Engineer: Which surface of the target does the binder cover?

Analyst: A helical face of a gammaproteobacterial HPt domain-containing protein, with a hydrophobic patch beside a stretch rich in glutamine and glutamate. All the structures and outcomes here are model predictions, untested by experiment.

Engineer: The target sequence is MANSAVTPTLDIQMLAHLEKTVGHEIIQFVIQQFLEYAPQQLQALQNSLKNSDLETLSQQAHQFKGESLQIGANQLGSLCDQLENFAEAGQLEAASAHLVKLEPEILRLKAALSQVNNDD

The starting design, an 88-residue helical minibinder, is MKKLKKKEKKLIKLIKKLAKRLRKYKGNSLVLPLFYVVKKDEIDFDKLEEAVDEAFEEAFKRVPPKDKEEIEEIKEEFKESVKEIENE

Modelled complex:
Amino acid sequence: MANSAVTPTLDIQMLAHLEKTVGHEIIQFVIQQFLEYAPQQLQALQNSLKNSDLETLSQQAHQFKGESLQIGANQLGSLCDQLENFAEAGQLEAASAHLVKLEPEILRLKAALSQVNNDD
Amino acid sequence: MKKLKKKEKKLIKLIKKLAKRLRKYKGNSLVLPLFYVVKKDEIDFDKLEEAVDEAFEEAFKRVPPKDKEEIEEIKEEFKESVKEIENE
Repeated sequence: MANSAVTPTLDIQMLAHLEKTVGHEIIQFVIQQFLEYAPQQLQALQNSLKNSDLETLSQQAHQFKGESLQIGANQLGSLCDQLENFAEAGQLEAASAHLVKLEPEILRLKAALSQVNNDD
Repeated sequence: MKKLKKKEKKLIKLIKKLAKRLRKYKGNSLVLPLFYVVKKDEIDFDKLEEAVDEAFEEAFKRVPPKDKEEIEEIKEEFKESVKEIENE
């Protein structure tokens, strides 16, 4: 159910587990690749929406969701999940209104990840 | 012990290179499972090959037909490099 619990920007416990499994250097590399590519991911979603290509939008949202969840970016993953659902339901206007939430969340994620890196 | 750490280091560099080559196909995050296999106490090269096949199957789904040959070429080059490291 929709609930009062706030989805965190970053699952710190998951990142700590990943770091113990593959090491700090590898996790930093994966995070860096994700963040460097995130603007292109966002632009691709925007283009699909602009073209009213809801099938491509849904596929792209699904992929971005999976990549976000891999690094513990649970709020971004949740936003992508909701975008995927709007696209699959054919709700172009709702998808458009929702898409504007992604860039601010990517910025919050960048800030959260910078804090984790410095506290290493 | 030290020889295994050397192979691990080479494989990690190779996987990082792969991630960068797959970047334009949105495949750079597909390599995380490969790191899990390499970071085990002993490198299971059969499991690494399975993980590579799975990653490239997913990359193959994501690319348009015009790019599929390049993806196959990247995969074969990567597998050859892994085999060279395995046989050191």

With that design as the reference, what does K16R in its first helix do?

Analyst: It is predicted to be damaging. Binder Lys16 forms a salt bridge with target Glu25 and rests against target Phe29. Arginine keeps the charge, but the mutant cannot be placed reliably, so the cause is unclear.

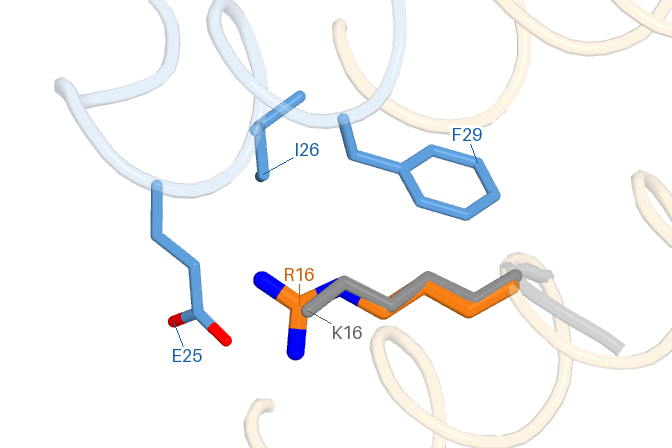
K16R overlaid on the reference pose near target Glu25, Ile26 and Phe29, with the old side chain gray, the new one orange and target residues blue. Only one of the repeated predictions is pictured each time, with dashes for its possible hydrogen bonds; only those that persist from model to model count as bonds in the text.

Engineer: And K39W, in the second helix?

Analyst: That mutant is expected to be a weaker binder. Binder Lys39 lies against target Val22 and Ile26. A rigid indole may fit there less easily than a flexible chain, though the mutant's pose is uncertain.

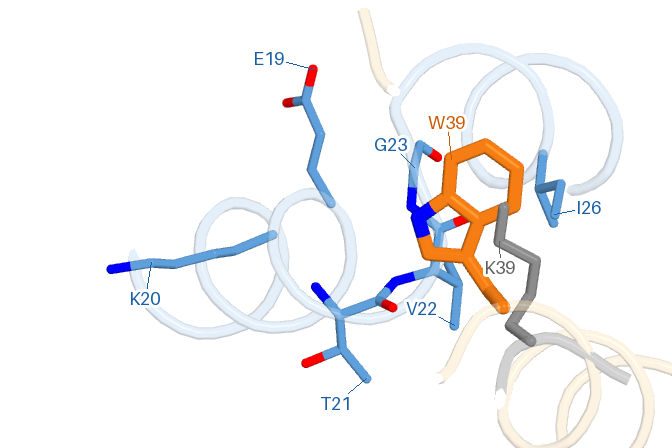
K39W near target Thr21, Val22 and Ile26.

Engineer: What about I12L+A19V+L32I?

Analyst: The combination is predicted to be damaging. Binder Ile12, Ala19 and Leu32 touch target Ile26, Phe29 and Gln70, respectively. The replacements stay hydrophobic but differ in shape. No dependable pose emerges, and none can be singled out.

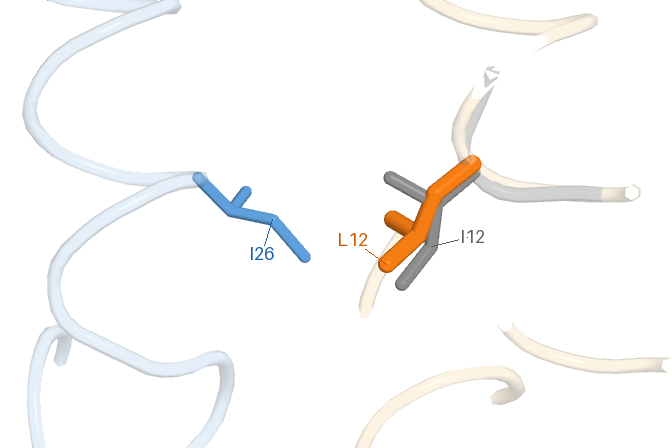
I12L overlaid on the reference pose beside target Ile26.

Engineer: How does R23P in the first helix fare?

Analyst: It is predicted to be advantageous and becomes the reference. Binder Arg23 has a salt bridge to target Glu36 and a backbone hydrogen bond to target Tyr37, while proline just leans on Tyr37. That salt bridge seems dispensable, but the contacts don't explain the gain.

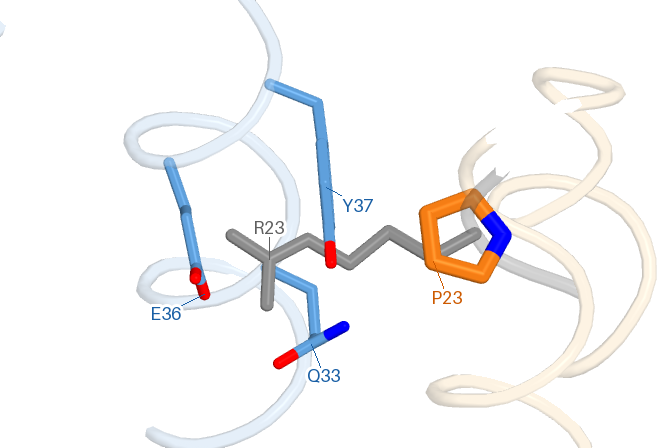
R23P with target Gln33, Glu36 and Tyr37.

Engineer: S29Q, in the second helix?

Analyst: It is predicted to be tolerated, with no real gain, so the reference stays. Glutamine gives up serine's hydrogen bond to target Glu67 but reaches target Gly66, keeping the backbone bond to target Gln70. Binder Lys26 and Arg62 lose some contact, so the changes may cancel.

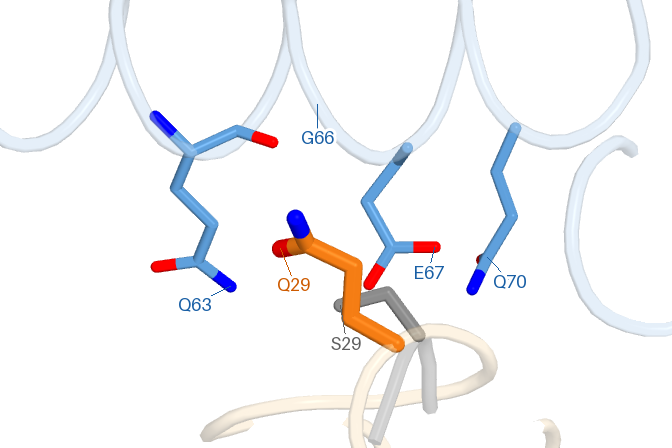
S29Q with target Gln63, Gly66, Glu67 and Gln70.

Engineer: What happens with K26A+F35Y+R62K?

Analyst: This is expected to be a much weaker binder, without a trustworthy pose. In the reference, binder loop residue Lys26 and third-helix Arg62 both meet target Gln63, while binder Phe35 sits against target Ile26, Phe29 and Val30. A hydroxyl could be costly in that greasy patch, but its effect isn't isolated.

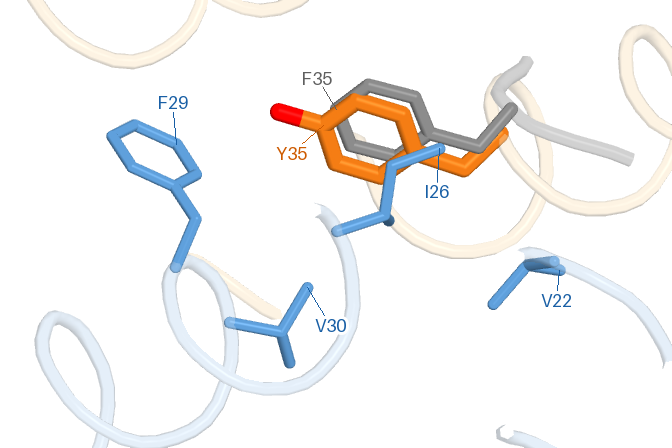
F35Y with target Val22, Ile26, Phe29 and Val30.

Engineer: And K16R+K26R+S29H?

Analyst: Together they are predicted to be damaging. Binder Arg16 lacks the salt bridge to target Glu25, binder Arg26 misses target Gln41, and binder His29 loses the hydrogen bond to target Glu67. Binder Tyr36 also leaves target Leu18. Any of these losses could contribute.

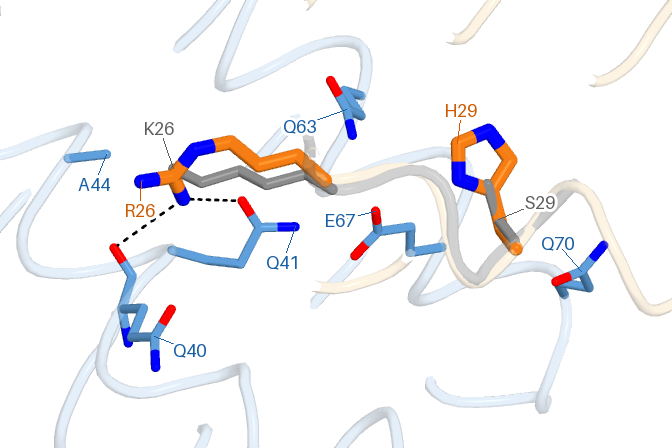
K26R and S29H with target Gln41, Gln63, Glu67 and Gln70.

Engineer: How about K16M+K26G+S29M?

Analyst: The mutant is expected to be a stronger binder and takes over as the reference. Binder Met16 trades the salt bridge for packing against target Glu25, Ile26 and Phe29. Binder Gly26 only grazes the target, and binder Met29 meets target Gly66 and Gln70. Methionine plausibly suits the hydrophobic patch, but the credit belongs to the set.

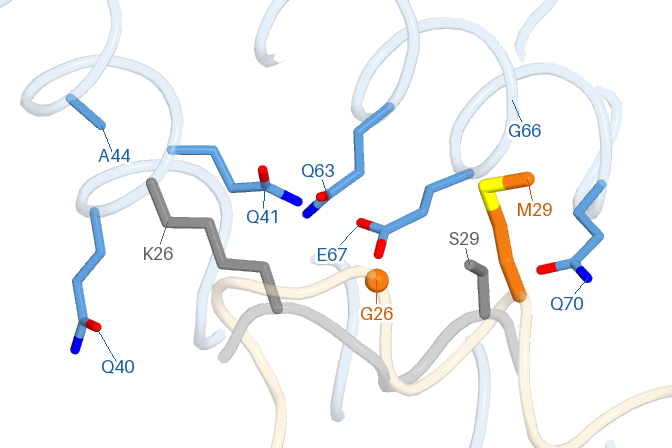
K26G and S29M with target Gln41, Gln63, Gly66, Glu67 and Gln70.

Engineer: What does N28L in the second helix do?

Analyst: It is predicted to be neutral and isn't kept. Binder Asn28 hydrogen-bonds to the backbone of target Val30. Leucine instead nestles among target Val30, Gln33, Phe34 and Glu67, perhaps making up in packing what it loses in hydrogen bonding.

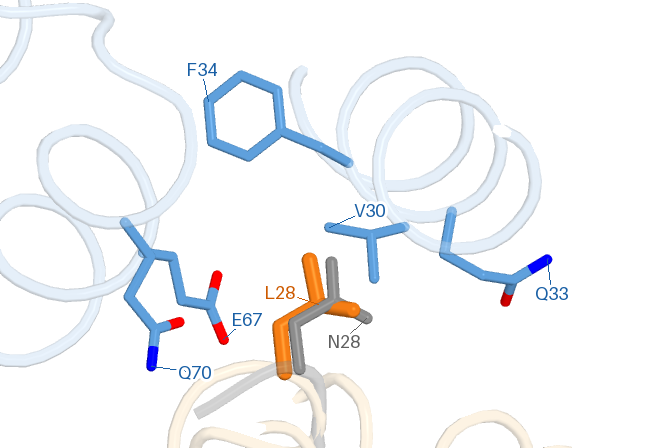
N28L with target Val30, Gln33, Phe34 and Glu67.

Engineer: Y36W, further along that helix?

Analyst: A weaker binder is expected. Both rings touch target Leu18, Thr21 and Val22, so the contacts give no explanation. The larger ring may simply fit less well.

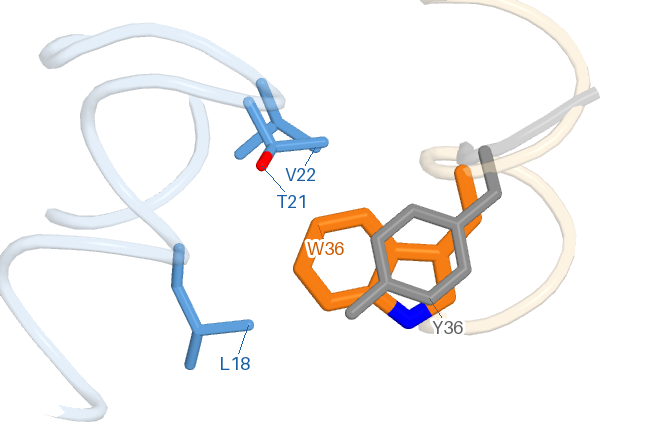
Y36W with target Leu18, Thr21 and Val22.

Engineer: And P23L?

Analyst: It is predicted to be tolerated, but no better, leaving the reference unchanged. Leucine rests against target Tyr37 as proline does, which suggests that proline's ring isn't essential.

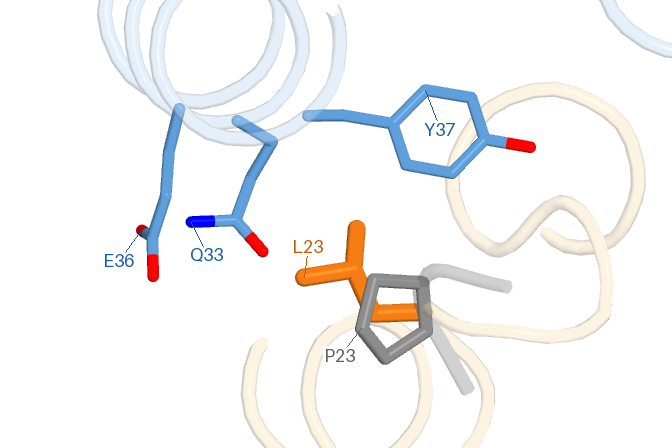
P23L with target Gln33, Glu36 and Tyr37.

Engineer: What about A59F, in the third helix?

Analyst: That is predicted to be advantageous, and it joins the reference. Neither side chain makes lasting contact with the target, so the effect is presumably indirect, perhaps through the binder's own packing. Binder Gly26 and Asn28 gain backbone hydrogen bonds to target Gln41 and Glu67, respectively, and binder Lys24 replaces Pro23 against target Tyr37.

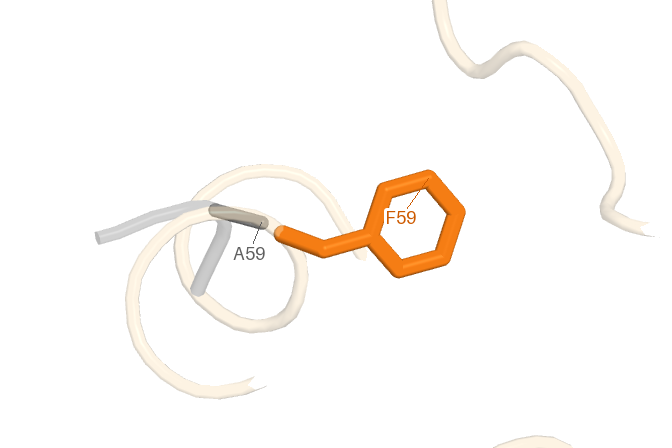
A59F, with no target residue close enough to be drawn.

Engineer: How does N28Q compare?

Analyst: It is predicted to be severely damaging. Binder Asn28 now hydrogen-bonds to target Glu67, with backbone bonds to that residue and target Gln63. Glutamine touches only target Tyr37, and the binder shifts. The amide probably sits too far out to preserve that network.

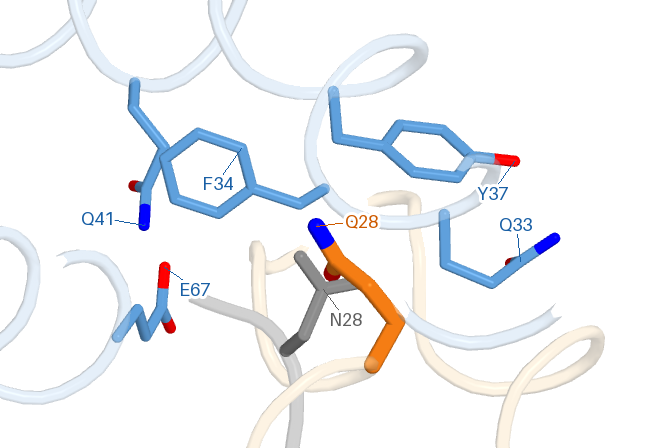
N28Q with target Gln33, Tyr37 and Glu67.

Engineer: G26A+G27L+L32H?

Analyst: A far weaker binder is expected, in a different pose. Binder Ala26 loses the backbone bond to target Gln41, binder Leu27 meets target Gln33, and binder His32 scarcely reaches target Gln70. The glycines may permit a turn that larger residues disturb, though histidine could also be responsible.

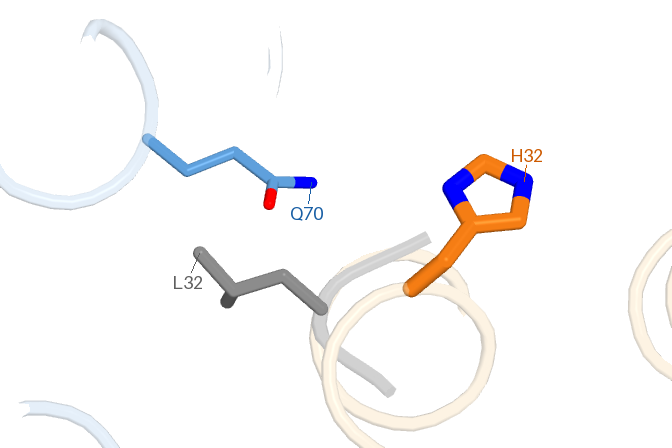
L32H beside target Gln70, with the reference binder overlaid on the new pose.

Engineer: What comes of K24L+N28T+F35W?

Analyst: This set is predicted to be highly damaging, and the pose shifts. Binder Leu24 moves from target Tyr37 to target Gln40 and Gln41. Binder Thr28 still hydrogen-bonds to target Glu67 but loses target Gln63, while binder Trp35 exchanges target Phe29 for Val22. Losing that aromatic partner may matter, but the effects can't be separated.

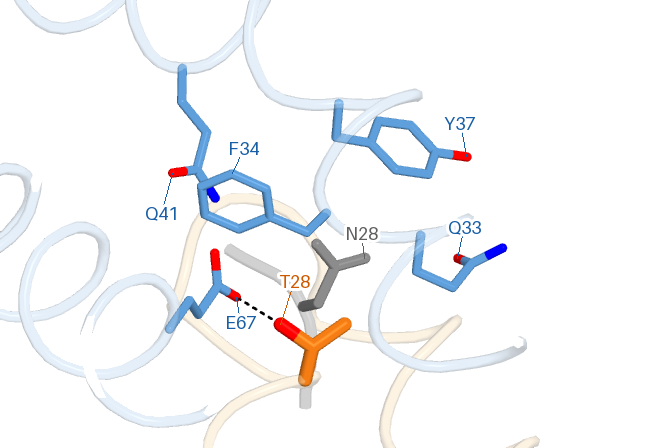
N28T with target Gln33, Tyr37 and Glu67.

Engineer: And M29Q?

Analyst: It is predicted to be damaging. Binder Met29 has no persistent contact in this reference, whereas glutamine reaches target Gly66, Glu67 and Gln70. However, the pose shifts, and binder Gly26 and Asn28 lose backbone hydrogen bonds, which may outweigh the added packing.

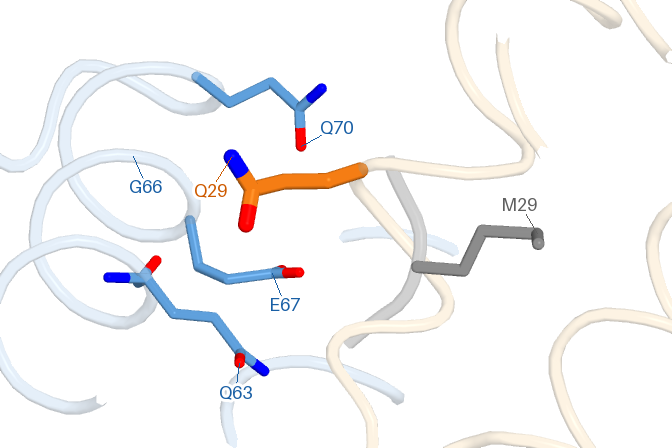
M29Q with target Gly66, Glu67 and Gln70, the reference binder overlaid on the new pose.

Engineer: How does M16Q+K20I+L30I do?

Analyst: It is expected to be a much weaker binder. Binder Gln16 keeps target Phe29 but loses target Glu25 and Ile26. Binder Ile20 leaves target Phe29, binder Ile30 leaves target Glu67, and nearby backbone bonds rearrange. Thinner coverage of the hydrophobic patch is one possible cause.

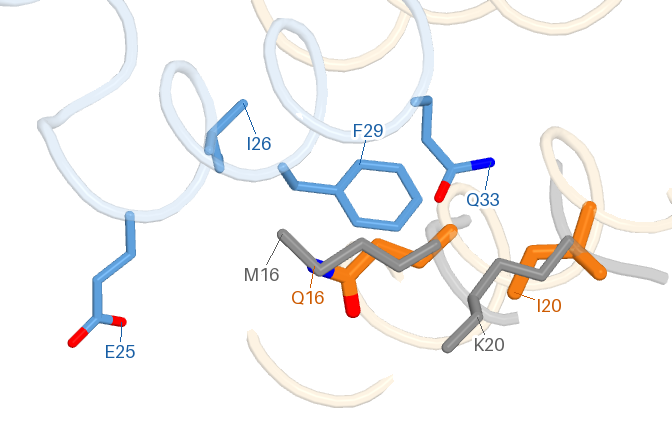
M16Q and K20I with target Glu25, Ile26, Phe29 and Gln33.

Engineer: What about P23N+M29Q+K40Q?

Analyst: The combination is predicted to be advantageous and becomes the reference. Binder Pro23 and Met29 have no stable contacts, but Asn23 hydrogen-bonds to the backbone of target Gln33, and Gln29 to target Gln63 and Glu67. Binder position 40 has no lasting contact either way. Since M29Q alone is unfavorable, its value apparently depends on the accompanying mutations.

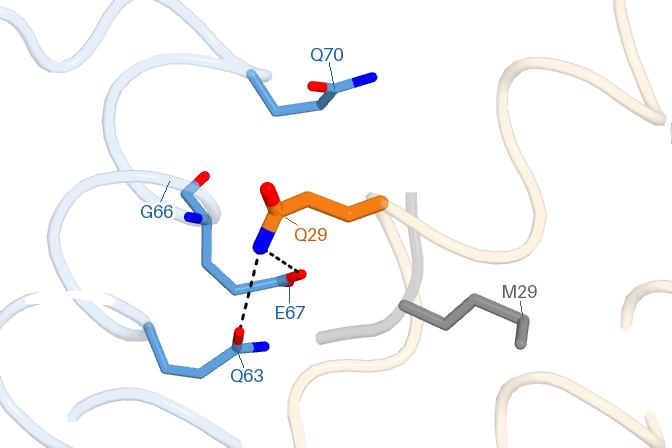
M29Q with target Gln63, Gly66, Glu67 and Gln70, the reference binder overlaid on the new pose.

Engineer: Which design is best overall?

Analyst: That last mutant, which is K16M+R23N+K26G+S29Q+K40Q+A59F relative to the start. It is expected to be a far stronger binder, with a confidently modelled interface. Its sequence is MKKLKKKEKKLIKLIMKLAKRLNKYGGNQLVLPLFYVVKQDEIDFDKLEEAVDEAFEEFFKRVPPKDKEEIEEIKEEFKESVKEIENE

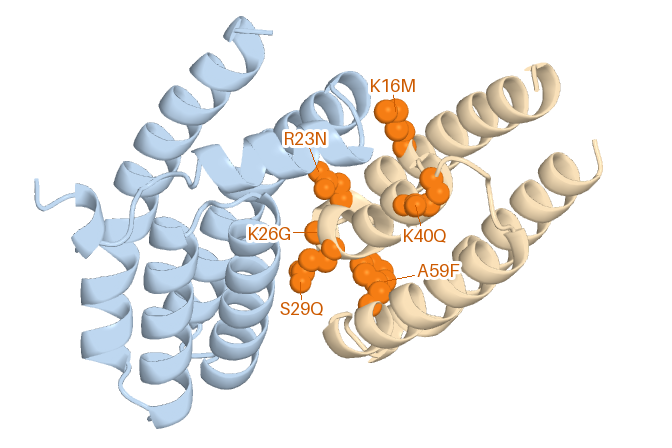
The final complex, target pale blue and binder pale orange, with side chains that differ from the start as orange spheres.

Engineer: So what does this target want from a binder?

Analyst: The predictions favor covering the target's hydrophobic patch, from Leu18 to Val30, with binder Ile12, Met16, Ala19, Leu32, Phe35 and Tyr36, plus the long chains of Lys20 and Lys39. On the polar side, they favor amides: binder Asn23 at target Gln33, binder Asn28 at target Val30 and Glu67, and binder Gln29, in the right company, at target Gln63 and Glu67. Binder Arg62 also hydrogen-bonds to target Gln63. The best design keeps glycines at binder positions 26 and 27, and Phe59 appears to help indirectly.

The starting salt bridges to target Glu25 and Glu36 look dispensable. The predictions disfavor arginine at binder position 16, glutamine at 28, and tryptophan at 36 or 39. Both mutants that enlarge binder Phe35 also fare poorly, though each carries other mutations.